# Nanobody mutations against 6-carboxy-5,6,7,8-tetrahydropterin synthase

The binder covered a surface of helices and adjoining loops on 6-carboxy-5,6,7,8-tetrahydropterin synthase from Terriglobia, where hydrophobic side chains lay among charged ones. It was a 115-residue nanobody, numbered here sequentially rather than by an antibody scheme. All structures and effects on binding were computed, and none was measured.

Target sequence: MTTVTRRYEFSASHRLHSPELSDAENARLFGKCNNPFGHGHNYVLDVTVAGAVDPSTGLILPLPKLDNLIDETVLKLFDHRNINLDVPQFAERVPTTENVILVILELLRQHWNAYLGDTAAQLLHVRIQETERNFFEV

Starting nanobody: QVQLQESGGGLVQAGGSLRLSCAASGSDISIYISTWYRQAPGKQREWVATMSRDGLLIYASSVEGRFTLSRDNAKNTVYLQMNSLKPEDTAVYYCNLLRDGVRYWGQGTQVTVSS

The predicted pose of the binder on its target:
């Protein structure tokens, strides 16, 4: 089994705010990320795929198929969007990067077979870099 | 100006099926992201399923495989087919259209699943 990691980038804004908490509790828990005007990140999304190397092509998978999956699911939903306002899964859920990566994982899982079902490649894990210091993996 | 009318809720036994409809007026549904949410008594409203303008579907894990979202552009209507219903599916179901950060909501339709 060999792995390949493909890197994608998108920009999005968000506010960390829970409607289940008071304003004081939100400010204490989320700090400056609770700013009511929101803030943005340039997210780096790494998708790691495992599979056998195809002897006829030398590849684990045709990378354009993975790119099409990411473009048509993840990037169309998140890129240049306000996650709170534009992403339906976050109407009531706090758009922490922990939750964003879980939504991305479900998008890939639910659509994997439509885009990559004719390959032996398997989704191994997904990683988001939110900032130079913050990384999230599932 | 955009108005949404949900229908199709009701009382059903566990294991049964219902089809919810969300009829839109005042705008063409094909330009919107279409979403169903639900809210059980005493709980926060939760996301159920979404269809993008291009027809991409995604479901909450709790309903995947049991619920099917569809759209009929000629009738300007979004549907939620709910199969294999469980008592935990009991909630008011809300239709939502989203475009450019603006949401339009219906009034909700009650679904009650008895054991």
């Amino acid at each position: 089994m060999t792995t390949v990691t493909r890197r994608y980038e998108f920009s999005a804004s968000h506010r960390l705010h829970s409607p289940e908490l008071s304003d004081a509790e939100n400010a204490r828990l989320f700090g400056k990320c609770n700013n009511p005007f929101g803030h943005g990140h340039n997210y780096v999304l790494d998708v790691t795929v495992a599979g056998a190397v195809d002897p006829s092509t030398g590849l684990i998978l045709p990378l354009p198929k993975l790119d099409n999956l990411i473009d048509e699911t993840v990037l169309k939903l998140f890129d240049h969007r306000n996650i709170n306002l534009d992403v339906p899964q976050f109407a009531e859920r706090v758009p922490t990067t922990e939750n964003v990566i879980l939504v991305i994982l479900e998008l890939l899982r639910q659509h994997w077979n439509a885009y990559l079902g004719d390959t032996a490649a398997q989704l191994l894990h997904v990683r988001i870099q939110e900032t130079e210091r913050n990384f999230f993996e599932v | 100006q955009v108005q949404l009318q949900e229908s199709g809720g009701g009382l059903v036994q566990a294991g049964g099926s219902l089809r919810l409809s969300c009829a839109a007026s005042g705008s063409d549904i094909s330009i919107y992201i279409s979403t169903w949410y639900r809210q059980a008594p005493g709980k926060q409203r939760e996301w159920v399923a979404t269809m993008s303008r291009d027809g991409l579907l995604i479901y909450a894990s709790s309903v995947e495989g049991r619920f099917t979202l569809s759209r009929d552009n000629a009738k300007n209507t979004v549907y939620l087919q709910m199969n294999s219903l469980k008592p935990e599916d009991t909630a008011v179901y809300y239709c939502n259209l989203l475009r450019d950060g603006v949401r339009y909501w219906g009034q909700g339709t009650q679904v009650t699943v008895s054991s």

Each step mutated the working design, meaning the best one up to that point.

## Step 1: L57N and Y59T

In CDR2, Leu57 and Tyr59 made backbone hydrogen bonds to target His111 and Gln110, respectively. The variant was predicted to bind far less tightly than the working design and was dropped. It could not be placed reliably. Side chains influence backbone shape, so these replacements may have disturbed the bonding geometry.

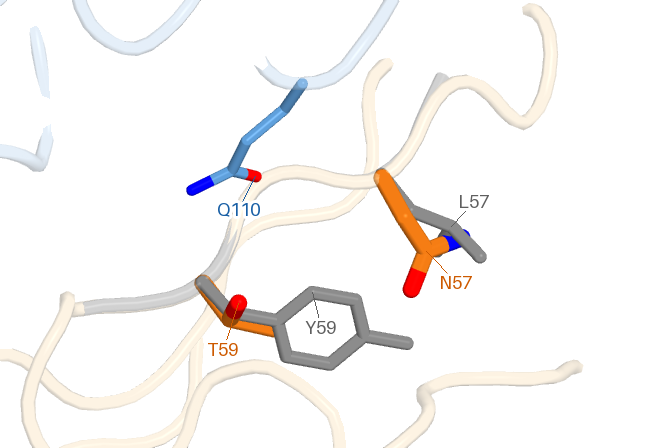
L57N and Y59T near target Gln110, with old side chains gray, new ones orange and target residues blue. Throughout, dashed lines are the polar contacts of just the one model drawn; some don't hold up in repeat predictions, and the text doesn't count them.

## Step 2: T35D and Y59L

Thr35 in CDR1 rested against target Pro88, while the backbone of CDR2 Tyr59 bonded to target Gln110. The mutations made predicted binding much weaker and were discarded. The binder's position became uncertain. Burying aspartate's charge against a nonpolar proline could be costly, although Y59L may also have contributed.

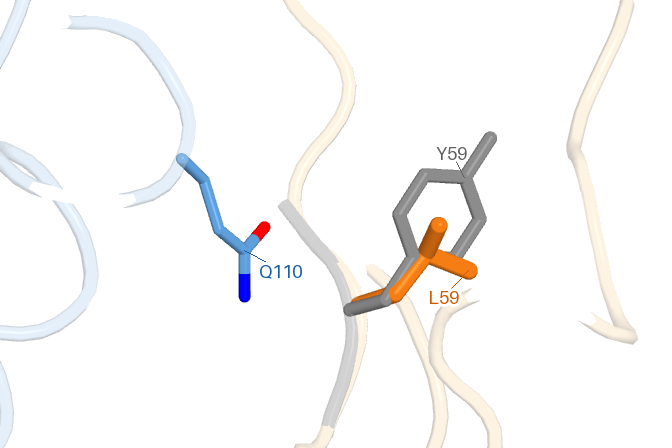
Y59L beside target Gln110, with the variant overlaid on the earlier pose.

## Step 3: L56H and D100F

Leu56 in CDR2 lay against target Thr73 and His111, and Asp100 in CDR3 grazed target Asp86. If tested, the variant would be expected to come out far behind the working design, so it was dropped. No dependable arrangement emerged. Polar histidine may have suited leucine's site poorly, but its effect was not isolated.

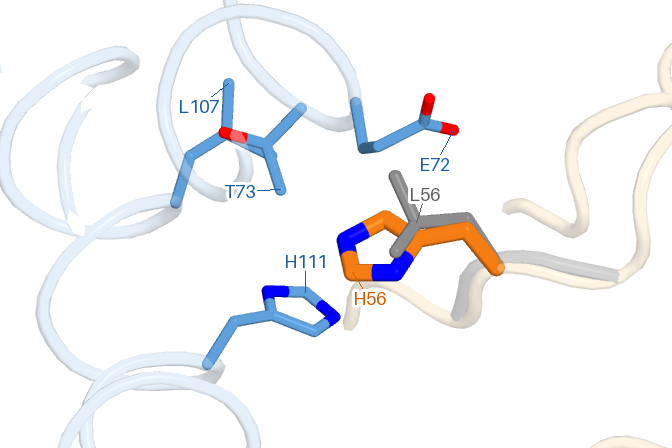
L56H overlaid on the earlier pose, among target Glu72, Thr73, Leu107 and His111.

## Step 4: I58T and L98I

Ile58 in CDR2 contacted target Glu106 and Leu107, and Leu98 in CDR3 contacted target Asp86 and Pro88. The computed call was far worse, and neither mutation was kept. The interface could not be modelled with confidence. Threonine offers less nonpolar surface and isoleucine branches nearer the backbone than leucine, so either might have spoiled the fit.

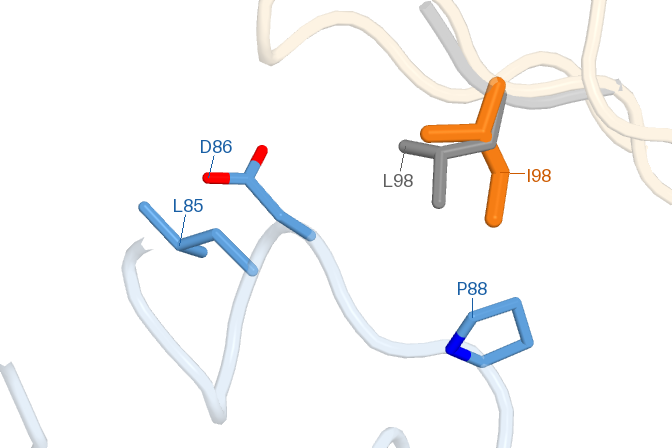
L98I overlaid on the earlier pose, near target Leu85, Asp86 and Pro88.

## Step 5: I58M and R99Q

CDR2 Ile58 sat against target Glu106 and Leu107, whereas CDR3 Arg99 had no consistent partner. Following these mutations, the nanobody was predicted to bind more strongly, and both entered the working design. Binder Met58 retained only the contact with target Leu107, and binder Gln99 gained none. The contacts did not explain the gain or show which mutation produced it.

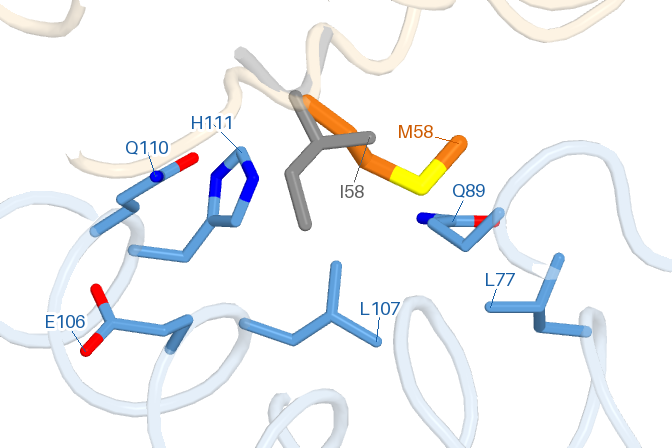
I58M among target Leu77, Gln89, Glu106, Leu107, Gln110 and His111.

## Step 6: L56H and G101M

CDR2 Leu56 touched target Thr73 and His111, and CDR3 Gly101 made a backbone hydrogen bond to target Asp86. When introduced, the pair severely impaired modelled binding and was rejected. Its placement was unreliable. Histidine's polarity was again a suspect, as was the loss of glycine's backbone freedom.

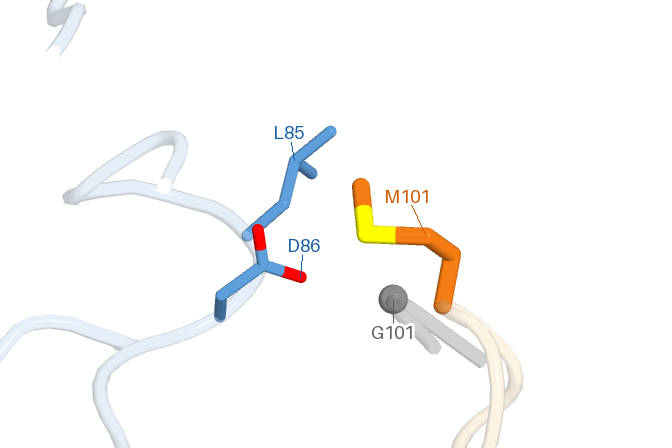
G101M overlaid on the earlier pose, beside target Leu85 and Asp86.

## Step 7: S52T

Ser52 in CDR2 made no lasting contact with the target. The S52T variant was predicted to bind more tightly and became the working design. Binder Thr52 also lacked a steady partner, but binder Met58 now reached target Leu77, and binder Arg103 settled against target Leu85. The effect was probably indirect, perhaps because branched threonine steadied the loop.

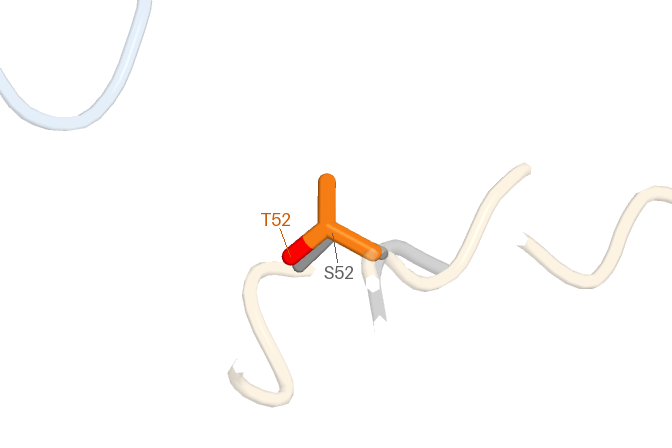
S52T, with no target residue near enough to be drawn.

## Step 8: T50V and D100L

CDR2 Thr50 lay against target Pro88, and CDR3 Asp100 by now formed a salt bridge with target Arg81. The pair made computed binding much weaker and was dropped. Target Pro88 still touched binder Val50, gaining binder Ile33 but losing binder Trp47. Binder Leu100 only brushed target Arg81 and Asp86. Removing either the hydroxyl or the negative charge may have unsettled the fit around this target loop.

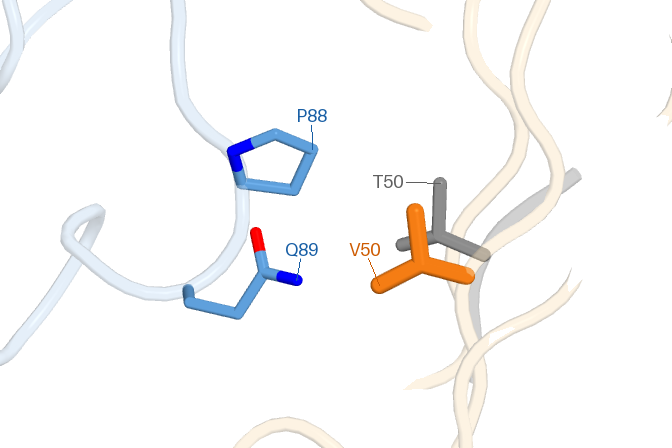
T50V next to target Pro88 and Gln89.

## Step 9: D54N and L57I

In CDR2, Asp54 formed a salt bridge with target Lys76 while lying near the like-charged target Glu72, and Leu57 bonded through its backbone to target His111. In a test, this variant would be expected to trail the working design badly, and it was discarded. No trustworthy complex emerged. Losing the salt bridge may have outweighed any relief from repulsion, though L57I could also have been responsible.

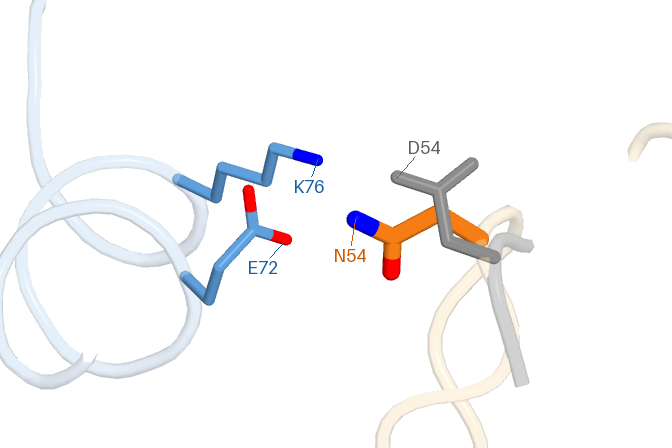
D54N overlaid on the earlier pose, near target Glu72 and Lys76.

## Step 10: M58I and D100E

CDR2 Met58 touched target Leu77 and Leu107, and CDR3 Asp100 paired with target Arg81. The predicted call was about the same, so the working design stood. The restored isoleucine kept only target Leu107, and the glutamate lost the salt bridge, merely skimming target Asp86. Neither lost contact therefore seemed essential, which also cautioned against crediting methionine alone for step 5.

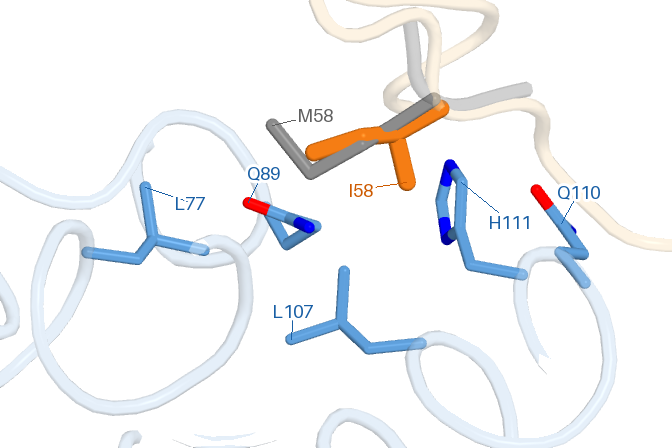
M58I among target Leu77, Gln89, Leu107, Gln110 and His111.

## Step 11: L56F and D100E

CDR2 Leu56 met target Thr73 and His111, while CDR3 Asp100 bridged to target Arg81. Following the mutations, the nanobody was predicted to bind about as strongly as before, and neither was adopted. Binder Phe56 kept both partners, binder Glu100 grazed target Asp86, and binder Tyr59 came to rest on target Gln110. Binder position 56 apparently had room for a larger hydrophobic group.

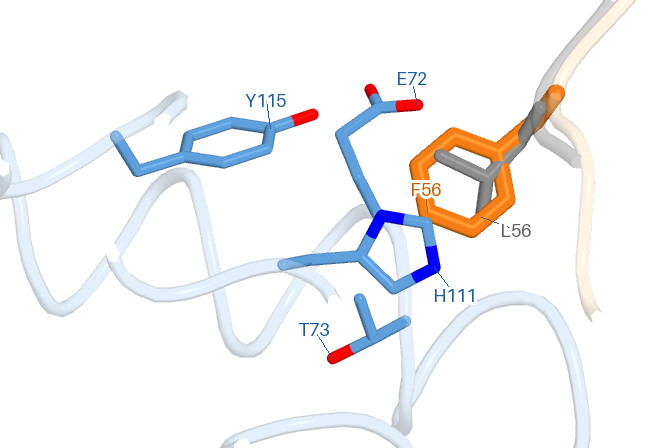
L56F among target Glu72, Thr73, His111 and Tyr115.

## Step 12: L98R and G101S

In CDR3, Leu98 leaned on target Asp86 and Pro88, and the Gly101 backbone bonded to that same aspartate. Introduced together, the mutations greatly impaired predicted binding and were dropped. The binder had no well-defined placement. Despite the nearby negative charge, arginine may have been a poor substitute for leucine's nonpolar bulk, or serine may have constrained the loop.

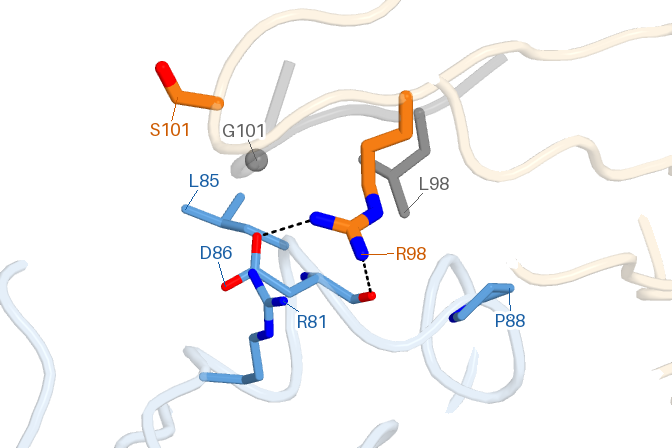
L98R and G101S near target Arg81, Leu85, Asp86 and Pro88.

## Step 13: I33Y and R103H

CDR1 Ile33 lightly touched target Asp86 and Pro88. CDR3 Arg103 hydrogen-bonded to the backbone of target Asn84 and Leu85 and lay against target Leu85 and Ala91. The variant was expected to bind more tightly and became the working design. Binder Tyr33 rested on target Pro88, while binder His103 kept only the bond to target Leu85. Aromatic rings pair well with proline, which might explain the gain, but neither mutation was tried alone.

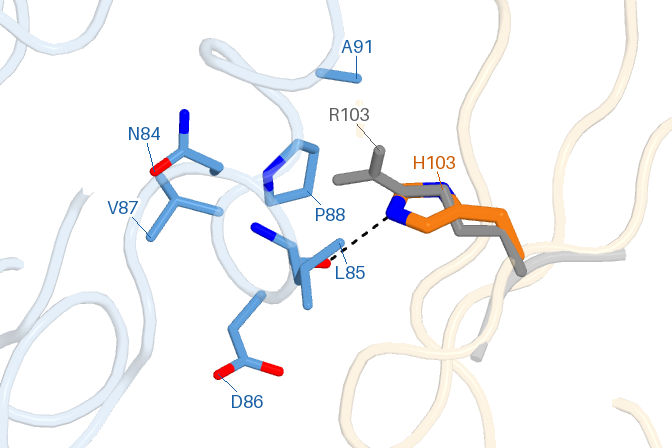
R103H beside target Asn84, Leu85, Asp86, Val87, Pro88 and Ala91.

## Step 14: Y33V and L98Y

CDR1 Tyr33 and CDR3 Leu98 both contacted target Pro88, and the leucine also met target Asp86. The mutations made modelled binding far weaker and were rejected. No reliable contacts could be assigned. Shrinking one side chain while enlarging the other may have deformed the cradle around the proline.

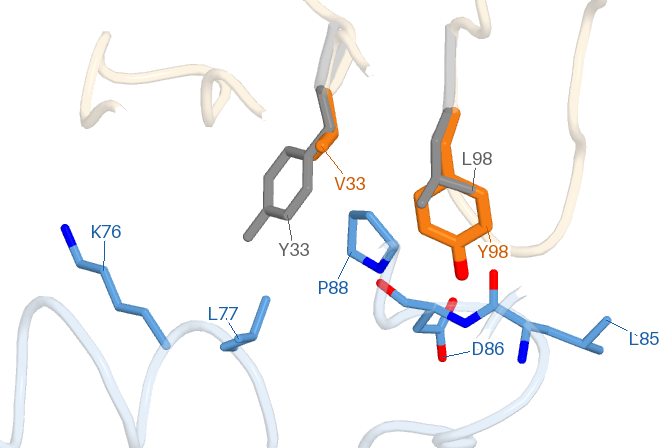
L98Y and Y33V overlaid on the earlier pose, near target Lys76, Leu77, Leu85, Asp86 and Pro88.

## Step 15: L98G

CDR3 Leu98 lay across target Asp86 and Pro88. If tested, L98G would be expected to finish far behind the working design, and it was not kept. The glycine held no stable contact, and a regained salt bridge between binder Asp100 and target Arg81 did not compensate. This single mutation gave the clearest evidence that the leucine side chain supported the interface.

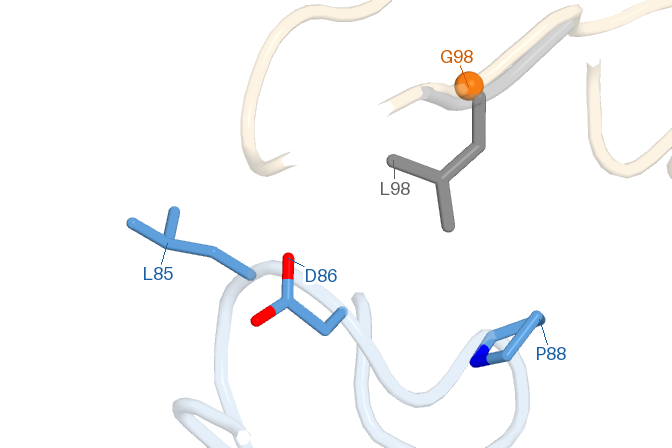
L98G facing target Leu85, Asp86 and Pro88.

## Step 16: Y33W and G101H

CDR1 Tyr33 touched target Pro88, and CDR3 Gly101 bonded through its backbone to target Asp86. The computed call was worse, leaving the working design unchanged. Binder Trp33 reached target Lys76, Leu77, Arg81 and Pro88, while binder His101 kept the bond and pressed against target Leu85 and Asp86. However, binder Leu98 lost target Pro88, suggesting that the added bulk displaced a more valuable contact.

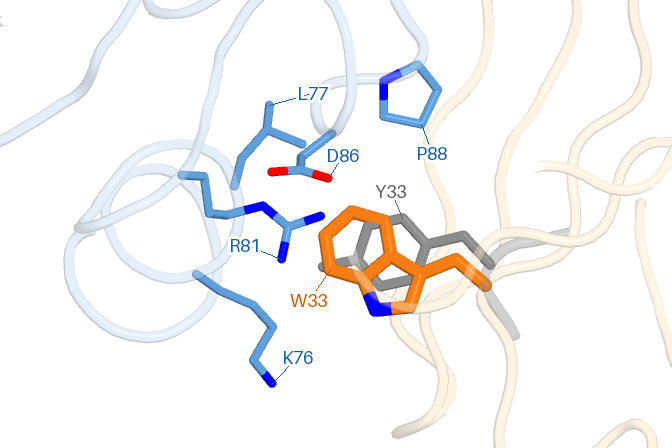
Y33W among target Lys76, Leu77, Arg81, Asp86 and Pro88.

## Step 17: Y33N and D100I

CDR1 Tyr33 sat on target Pro88, while CDR3 Asp100 only brushed target Arg81 and Asp86 in this working design. Following the mutations, predicted binding was far weaker, and both were dropped. Binder Ile100 lay against target Arg81, but binder Asn33 found no steady partner and binder Leu98 again lost target Pro88. Uncovering the proline was a plausible cause, as was removing the negative charge.

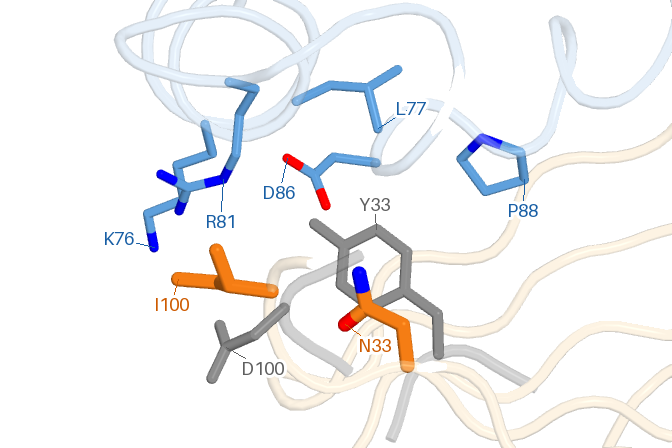
Y33N and D100I near target Lys76, Leu77, Arg81, Asp86 and Pro88.

## The combined design: I33Y, S52T, I58M, R99Q and R103H

The best design overall came from step 13 and included the mutations kept at steps 5 and 7. It was predicted to bind far better than the starting nanobody, with a confidently modelled interface.

Final nanobody: QVQLQESGGGLVQAGGSLRLSCAASGSDISIYYSTWYRQAPGKQREWVATMTRDGLLMYASSVEGRFTLSRDNAKNTVYLQMNSLKPEDTAVYYCNLLQDGVHYWGQGTQVTVSS

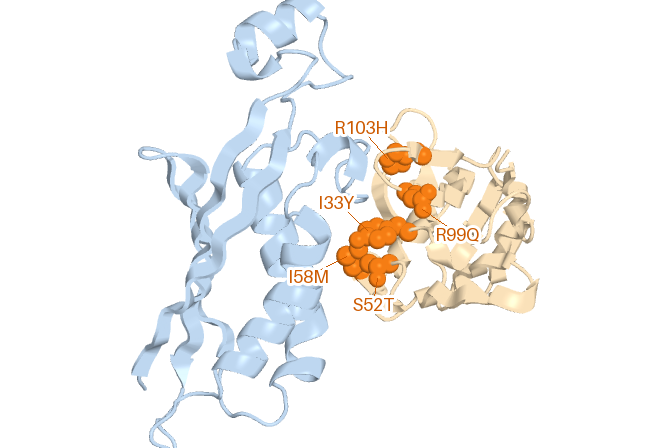
The final complex, with the target pale blue, the binder pale orange and side chains that differ from the start as orange spheres.

## What this target wants from a binder

The predictions favored enclosing target Pro88 with binder Tyr33, Trp47, Thr50 and Leu98. Around it, binder Tyr37, Gln44, Gly101 and His103 hydrogen-bonded to the same target loop.

Along the target helices, they favored hydrophobic binder residues: leucine or phenylalanine at 56, and methionine or isoleucine at 58. Binder Leu57 and Tyr59 supplied backbone hydrogen bonds, while binder Asp54 and Glu64 paired with target Lys76 and Arg109. Threonine at binder position 52 was the only gain isolated to one mutation, despite having no steady contact.

The predictions most clearly disfavored replacing binder Leu98. Variants also fared worse with histidine at binder position 56, a hydrophobic residue instead of an acid at 100, or substitutions at 57, 59 or 101, although each of these came with a second mutation. Extra contacts were not favored when the leucine's hold on target Pro88 was lost.